Nanobody edits against a DUF951 domain-containing protein

An arginine on a target strand offers two things to a binder: a charged tip for salt bridges and a long stem to lie against. It belongs to a DUF951 domain-containing protein from a Chloroflexota bacterium, approached here by a nanobody.

Target sequence: MPHESRKDRRRDLPKDRPKDREVVPFEVGDTVVLRKPHPCGSSEWKVYRIGADIGLLCSGCRRRVMLERPIVQRRMKSRTPVKS

Starting nanobody: EVQLVESGGGLVQAGDSLRLSCTASGRTSSIYNVAWFRQAPGKEREFVSVIRLRSGYTDYADSVRGRFSISADSAKNTVYLQMNSLKPEDTAVYYCAVGLSSFLYDEPSVSEYDHWGQGTQVTVSS

A model of the two together, with the target as the first chain:
């Protein structure tokens, strides 16, 4: 059987795509919930910087971290965009 | 199971340059951040510079900004600290440290780094 037949079956791919394929339009002020909590116990972060790394302010302890954008996208449970 | 070897320290005059090297071995694929810290006699270990290996992001303590430059050669598993316009205040033991966490703290402390080198002495005479 040709190896090419697998490509045709992939047209019926499940709805779940890897989230790291999407361009997420992070904005300063967005709220992001990550799957793994910070050691202080909080999983909620406020975006304070945008770039190849996303700056995140922990809502629980107010420590500021940076996390590479693809990693934020993969580990994010939810994003609440800031409204203008 | 990450080992770090620092080199390049020495005694120099004020205004001179030095380049420090930090070569990593072992499970180097788990390293996200490489930082330099320094410790002068009687003082706490303080942050000098950091590089994030994947993104290339760099940062510096204010006291060295514009004089020091951090870089990486991923083919050699080596991070460099180019130190220009050295001052007597830069005299310290310089430590290479690696972070295995994907987080990088804006105000880094020693507790955020998982493996450390033995240190290399830099002495700047006036």
């Amino acid at each position: 059987m040709p190896h090419e037949s697998r490509k045709d079956r992939r047209r019926d791919l499940p709805k779940d795509r890897p989230k790291d394929r999407e361009v997420v339009p992070f904005e300063v002020g967005d709220t992001v919930v990550l799957r793994k909590p910070h050691p202080c116990g909080s999983s909620e972060w406020k975006v304070y910087r945008i770039g190849a790394d996303i700056g995140l302010l922990c809502s629980g302890c107010r420590r500021r971290v940076m996390l590479e954008r693809p990693i934020v996208q993969r580990r994010m449970k939810s994003r609440t965009p800031v409204k203008s | 199971e990450v080992q770090l070897v620092e080199s390049g320290g020495g005694l120099v005059q004020a205004g001179d340059s030095l380049r420090l090297s930090c070569t990593a071995s072992g499970r180097t694929s788990s390293i996200y951040n490489v930082a330099w810290f320094r410790q002068a006699p009687g003082k706490e270990r303080e942050f000098v510079s950091v590089i994030r290996l994947r993104s290339g992001y760099t940062d510096y303590a204010d006291s060295v900004r514009g004089r020091f430059s951090i870089s990486a050669d991923s083919a050699k598993n080596t991070v460099y600290l180019q130190m220009n316009s050295l001052k007597p205040e830069d005299t310290a033991v310089y430590y290479c440290a690696v972070g295995l966490s994907s987080f990088l703290y804006d105000e880094p402390s020693v507790s955020e780094y998982d493996h450390w080198g033995q240190g290399t002495q830099v002495t700047v005479s006036s």

Nothing here is measured in a lab: structures and outcomes alike are computed. Numbering runs sequentially along each chain, without an antibody scheme.

That arginine is the target's Arg63. The nanobody's CDR3 loop runs beside its strand, pairing backbone to backbone with target Arg64 and Met66, while CDR2 meets the target's acidic Asp53 and Glu68. Each step edits the template, meaning the best design so far, and is compared with it.

1. Arg52→Phe/Tyr57→Pro/Tyr105→Ile is expected to weaken the complex greatly. In the template, CDR2's Arg52 forms a salt bridge with target Asp53, and Tyr57 rests on target Met66. CDR3's Tyr105 hydrogen-bonds to target His38 and lies against Arg63 and Val65. The replacements cannot supply those polar interactions, but the variant has no reliable placement, and the blame cannot be divided.

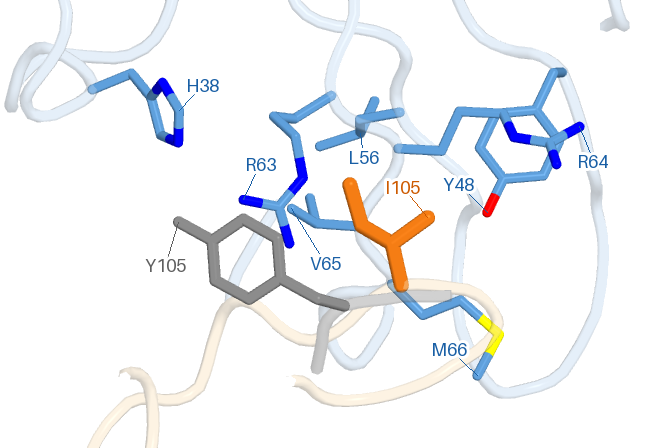
Tyr105→Ile laid onto the earlier design's pose near target His38, Arg63 and Val65, with the old side chain gray, the new one orange and target residues blue. Throughout, dashed lines are the polar contacts of just the one model drawn; some don't hold up in repeat predictions, and the text doesn't count them.

2. Tyr105→Gly/Glu112→Met on the target: probable impairment, and a large one. Glycine removes the ring beside target His38, while methionine removes CDR3's salt bridge to target Arg63. Either loss could explain why no dependable pose emerges.

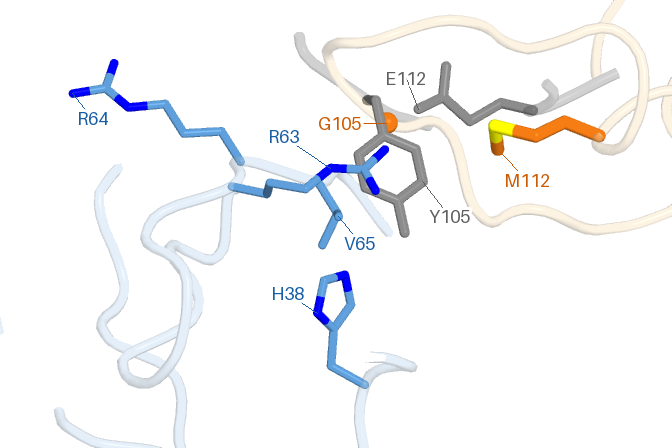
Tyr105→Gly/Glu112→Met beside target His38, Arg63, Arg64 and Val65.

3. With Ser55→Gln/Glu112→Tyr in place, predicted binding falls. CDR2's Ser55 hydrogen-bonds to target Asp53, a spacing the longer glutamine may not suit, and tyrosine has no charge to offer target Arg63. The variant's placement is uncertain, so these explanations remain guesses.

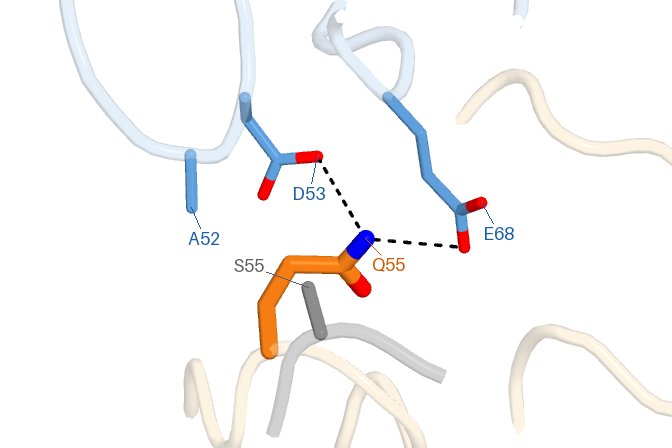
Ser55→Gln near target Ala52, Asp53 and Glu68.

4. With Glu112→Asp, this binder is predicted to grip the target better. The shorter acid keeps the salt bridge to target Arg63. Elsewhere, binder Arg52 gains a hydrogen bond to the backbone of target Met66, while binder Tyr32 and Ser55 lose their holds on target Ile71 and Asp53, respectively. The shorter reach may seat the nanobody a little differently. This becomes the template.

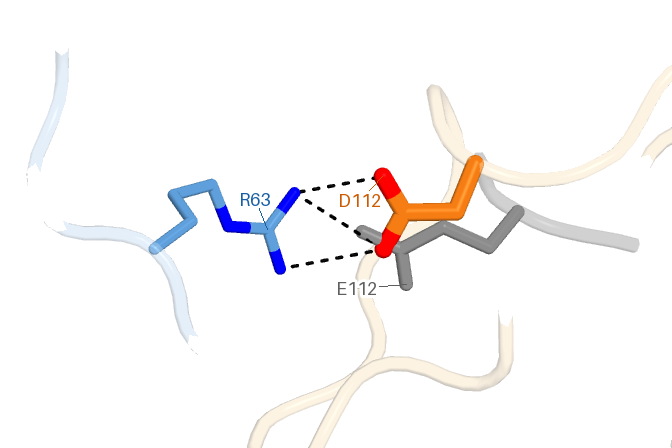
Glu112→Asp beside target Arg63.

5. For the Arg52→Gln/Phe103→Trp/Asp106→Asn variant, computed affinity falls sharply. Glutamine gives up Arg52's salt bridges, now to target Asp53 and Glu68. Tryptophan adds bulk where CDR3's Phe103 nestles against target Leu34, His38, Trp45, Val65 and Leu67. Asparagine neutralizes Asp106, which hydrogen-bonds to target Tyr48. With no trustworthy pose, none of these can be singled out.

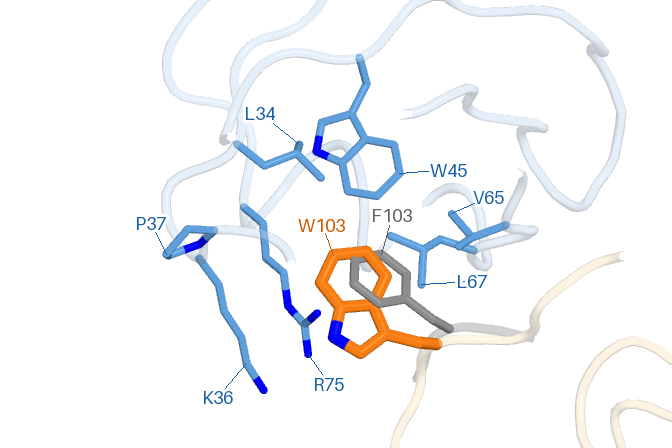
Phe103→Trp among target Leu34, Trp45, Val65 and Leu67.

6. Leu100→Tyr/Ser102→Asp/Phe103→Ile, all in CDR3, is expected to weaken the complex. Position 100 has no lasting target contact with either side chain. Asp102 turns serine's hydrogen bond with target Arg75 into a salt bridge and touches Leu67 and Ile71. Ile103 keeps only target Val65 from the phenylalanine's broad patch. Lost packing may outweigh the new charge pair, or Tyr100 may disturb the loop.

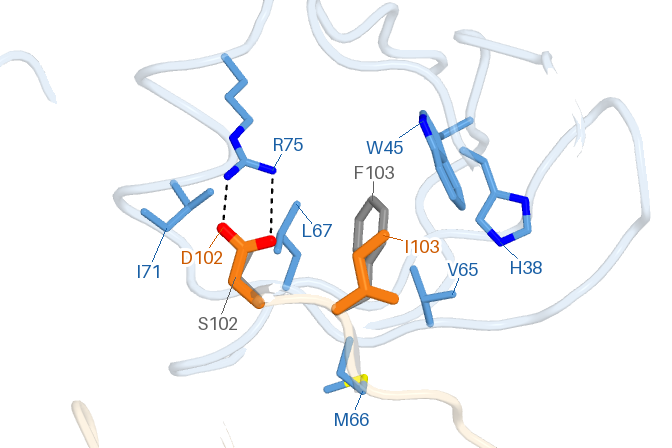
Phe103→Ile and Ser102→Asp near target Trp45, Val65, Leu67, Ile71 and Arg75.

7. Tyr105→Met/Asp106→Ser/Pro108→Leu on the target: probable severe impairment. Methionine cannot reproduce tyrosine's hydrogen bond to target His38, and serine may be too short to reach target Tyr48. Pro108 only grazes target Arg63, but its rigid ring may help shape CDR3. The variant finds no convincing position.

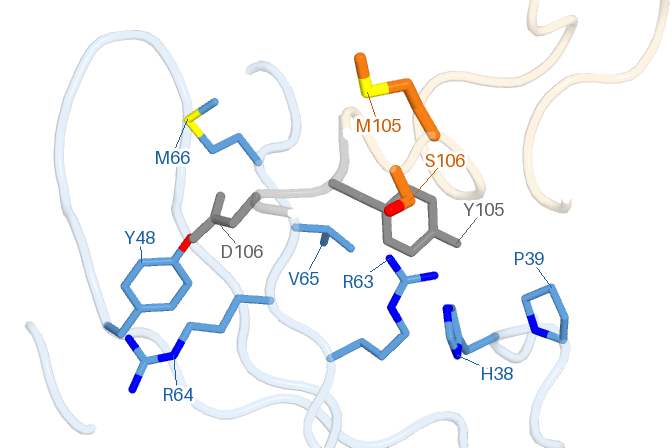
Tyr105→Met/Asp106→Ser laid onto the earlier design's pose near target His38, Tyr48, Arg63 and Arg64.

8. With Ser102→Asn/Phe103→Gly/Tyr105→Phe in place, predicted binding falls steeply. Asparagine alters the partner of target Arg75, glycine vacates the hydrophobic patch around target Val65, and phenylalanine lacks the hydroxyl for target His38. No reliable pose results, and with these edits combined, the hydroxyl's own value stays unknown.

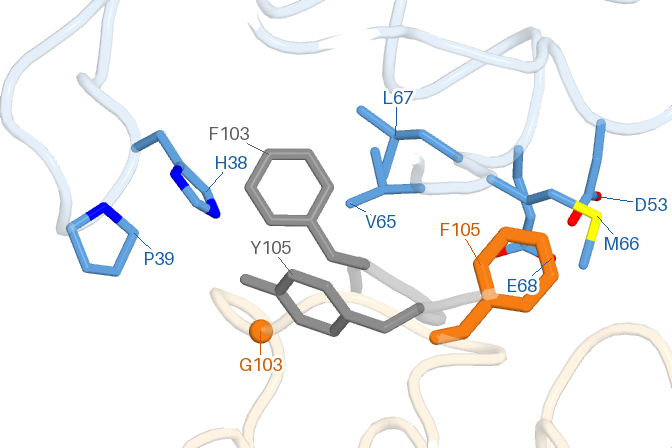
Tyr105→Phe and Phe103→Gly laid onto the earlier design's pose near target His38, Val65 and Leu67.

9. With Tyr32→Lys/Ser102→Asp, this binder is predicted to grip the target better. CDR1's Tyr32 only brushes target Ile71 and Arg75, and lysine makes no lasting contact. Asp102 replaces serine's hydrogen bond with a salt bridge to Arg75 and rests against Ile71, despite the like charge of target Glu68 nearby. That bridge is a plausible source of the gain, though it is not tested alone. Both edits enter the template.

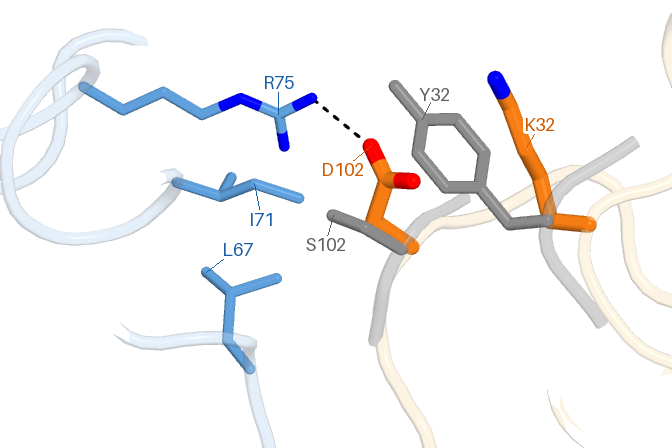
Ser102→Asp and Tyr32→Lys near target Leu67, Ile71 and Arg75.

10. For the Arg52→Phe variant, computed affinity falls sharply. Arginine bridges target Asp53 and Glu68 and donates a hydrogen bond to the Met66 backbone. A phenyl ring can do neither, and the nanobody no longer settles into a dependable pose. Because the edit stands alone, it is direct evidence that the position matters, probably because this acidic patch needs a positive partner.

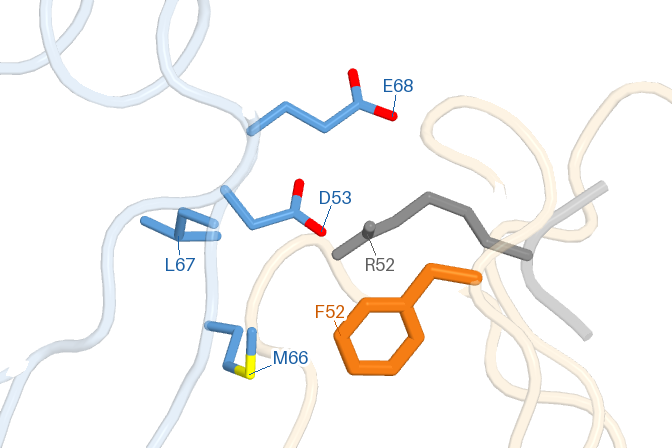
Arg52→Phe beside target Asp53, Met66, Leu67 and Glu68.

11. Arg54→Asn is expected to leave the strength of the complex about unchanged. This CDR2 residue trades a salt bridge with target Glu68 for a hydrogen bond to it. With binder Arg52 already serving that acid, further positive charge seems dispensable. The template keeps Arg54.

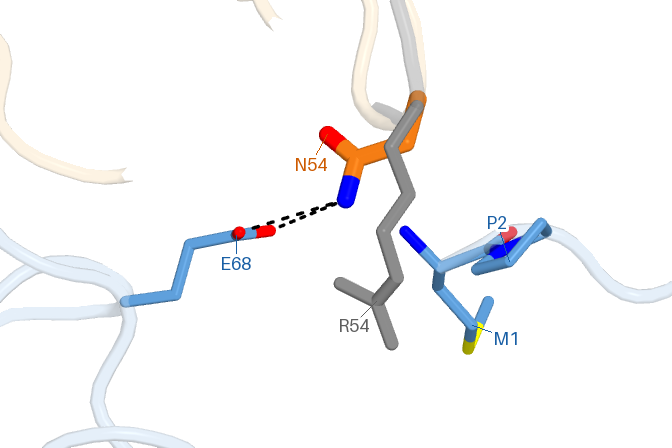
Arg54→Asn near target Met1, Pro2 and Glu68.

12. Asp102→Asn/Leu104→Lys on the target: probable major impairment. Asparagine cancels the charge facing target Arg75. CDR3's Leu104 pairs with target Met66 through its backbone, which lysine could also do, but lysine brings a charge beside that nonpolar residue. The pose is too uncertain to separate these effects.

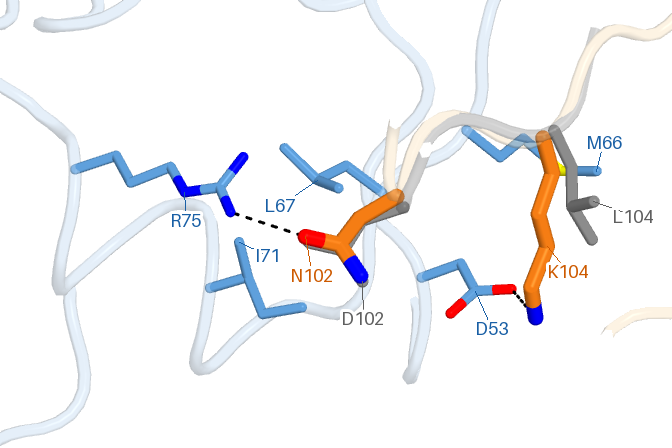
Asp102→Asn/Leu104→Lys near target Asp53, Met66, Ile71 and Arg75.

13. With Leu104→Ile in place, predicted binding stays level. The backbone hydrogen bond to target Met66 survives. Main-chain pairing does not use the side chain directly, which probably explains why a similar hydrophobic residue serves equally well. Leucine stays in the template.

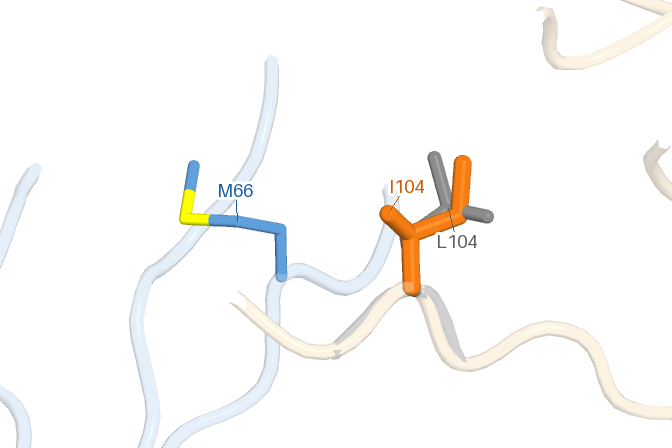
Leu104→Ile beside target Met66.

14. With Ser55→Tyr/Asp106→Arg, this binder is predicted to grip the target about the same. Tyr55 leans on target Glu68, which serine hardly reaches. Arg106 loses the hydrogen bond to target Tyr48 and puts a like charge near target Arg64, but keeps its backbone pairing and packing there. Binder Glu107 gains a salt bridge to Arg64, so gains and losses may cancel. Neither edit is kept.

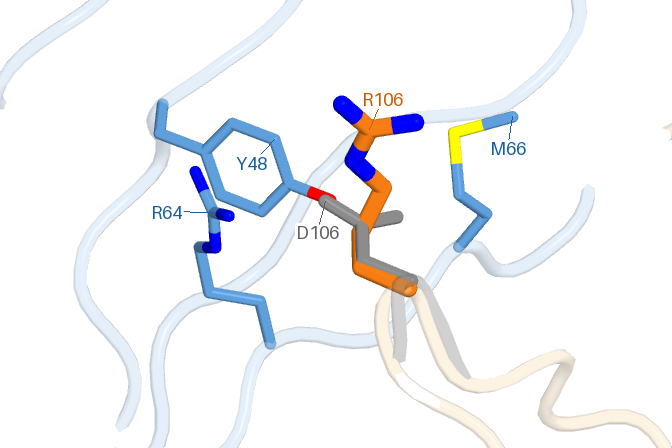
Asp106→Arg near target Tyr48, Arg64 and Met66.

15. For the Arg52→Tyr/Arg54→Phe/Leu104→Ile variant, computed affinity falls a long way. Tyr52 has no lasting contact, and Phe54 merely skims target Glu68, so CDR2's salt bridges are gone. Ile104 keeps its backbone bond and rests on target Met66, while binder Tyr105 loses its hydrogen bond to target His38. Given steps 10, 11 and 13, losing Arg52 is the likeliest cause.

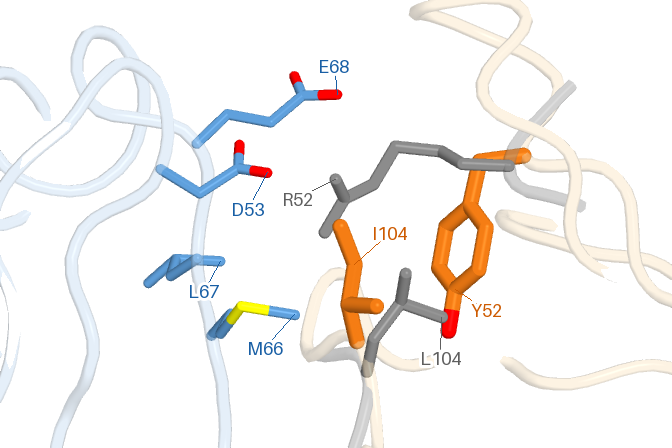
Leu104→Ile and Arg52→Tyr near target Asp53, Met66, Leu67 and Glu68.

16. Asp102→Glu/Leu104→Phe/Asp106→Phe is expected to weaken the complex greatly. Glu102 retains the salt bridge to target Arg75. Both phenylalanines keep their backbone pairing and add packing, Phe104 on target Met66 and Phe106 on Tyr48, Val65 and Met66. However, the hydrogen bond to Tyr48 disappears, as does binder Arg52's to the Met66 backbone. The rings may crowd the strand, though the contacts do not fully explain so large a drop.

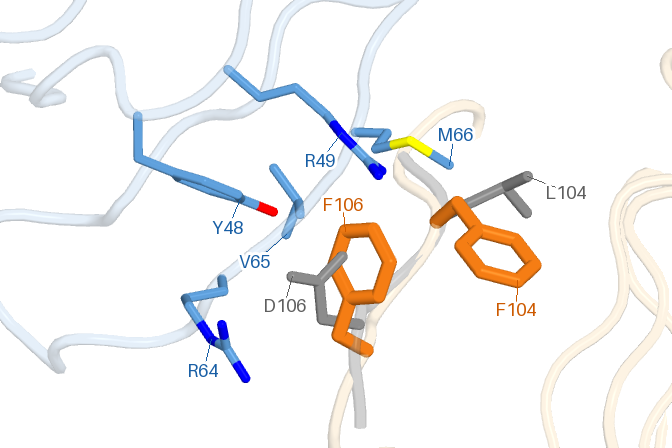
Asp106→Phe and Leu104→Phe along target Tyr48, Arg64, Val65 and Met66.

17. Asp102→Lys/Tyr105→Val on the target: probable severe impairment. Lysine faces target Arg75 with a like charge, presumably turning attraction into repulsion. Valine loses the hydrogen bond to target His38 and makes only glancing contact with the strand. Binder Glu107 also loses its backbone hydrogen bond to target Arg63, and extra packing by binder Leu104 and Asp106 does not appear to compensate.

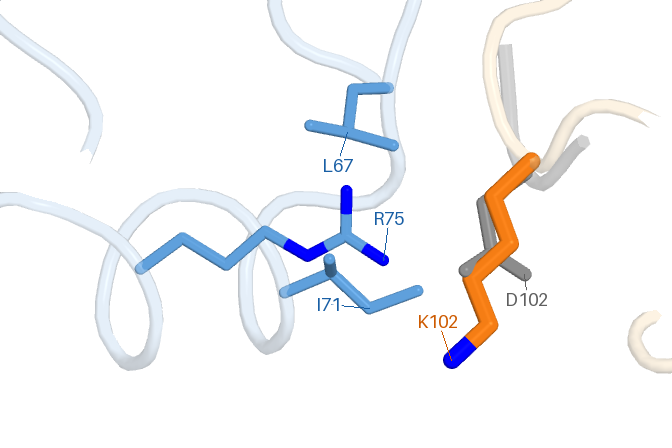
Asp102→Lys near target Leu67, Ile71 and Arg75.

18. With Phe103→Ile/Ser109→Tyr/Val110→Pro in place, predicted binding rises. Ile103 again touches only target Val65, giving up His38, Trp45 and Leu67. Further along CDR3, Tyr109 lies against target Arg63, which serine scarcely meets; aromatic rings suit an arginine's stem and flat tip. Position 110 stays off the target, though proline may stiffen the loop. No edit earns individual credit, but Ile103, also present in step 6, can evidently be accommodated. All three join the template.

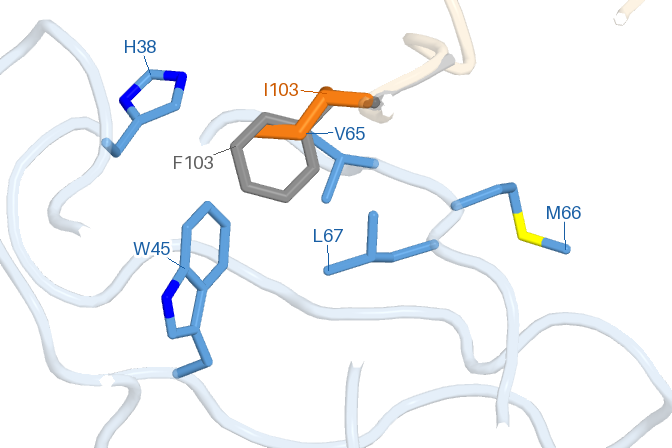
Phe103→Ile near target His38, Trp45, Val65 and Leu67.

19. With Tyr105→Glu/Tyr109→Asp, this binder is predicted to grip the target far worse. Glu105 still hydrogen-bonds to target His38 and gains a salt bridge to Arg63, but leaves Val65. Asp109 hardly reaches Arg63, and binder Asp106 loses its hydrogen bond to target Tyr48. With binder Asp112 already paired to Arg63, more acid seems a poor exchange for aromatic packing.

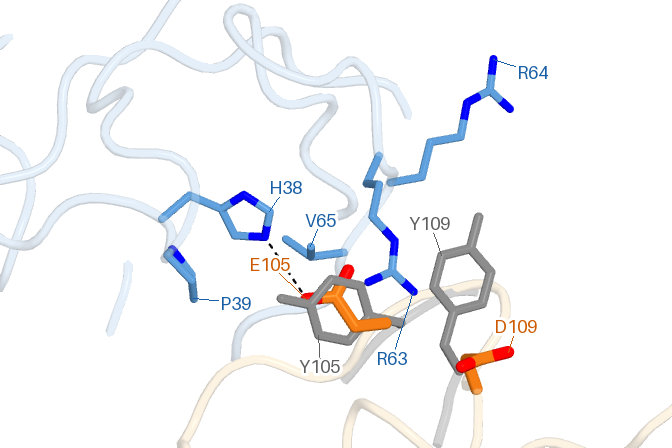
Tyr105→Glu/Tyr109→Asp near target His38, Arg63 and Val65.

The best design overall comes from step 18 and carries Tyr32→Lys/Ser102→Asp/Phe103→Ile/Ser109→Tyr/Val110→Pro/Glu112→Asp. It is predicted to bind far better than the starting nanobody, with a confidently modelled interface.

Final nanobody: EVQLVESGGGLVQAGDSLRLSCTASGRTSSIKNVAWFRQAPGKEREFVSVIRLRSGYTDYADSVRGRFSISADSAKNTVYLQMNSLKPEDTAVYYCAVGLSDILYDEPYPSDYDHWGQGTQVTVSS

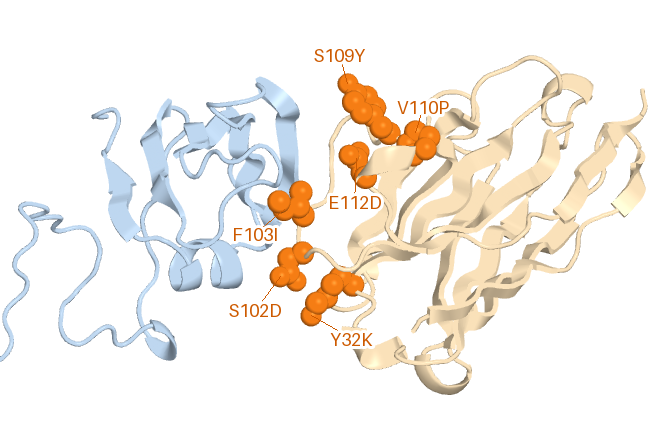
The whole final complex, with the target pale blue, the binder pale orange and side chains that differ from the start as orange spheres.

The predictions favor a CDR3 that pairs with the target's strand, through the backbones of binder 104 and 106, and charges matched around it. Binder Arg52 serves target Asp53 and Glu68. Aspartate at 112 suits target Arg63, and aspartate at 102 suits Arg75. In the final model, binder Asp106 meets target Tyr48 and Arg49, although a variant with arginine there holds level.

They also favor tyrosine at binder 105, against target His38, Arg63 and Val65: every variant replacing it fares far worse, though always alongside other edits. The best design adds Tyr109 against Arg63 and keeps a hydrophobic side chain at 103. Leucine and isoleucine both serve at 104, and asparagine is tolerated at 54.

The clearest thing to avoid is replacing Arg52 with an uncharged ring. Combined edits also argue against a positive charge at 102, bulky rings at both 104 and 106, and trading the tyrosines at 105 and 109 for acids.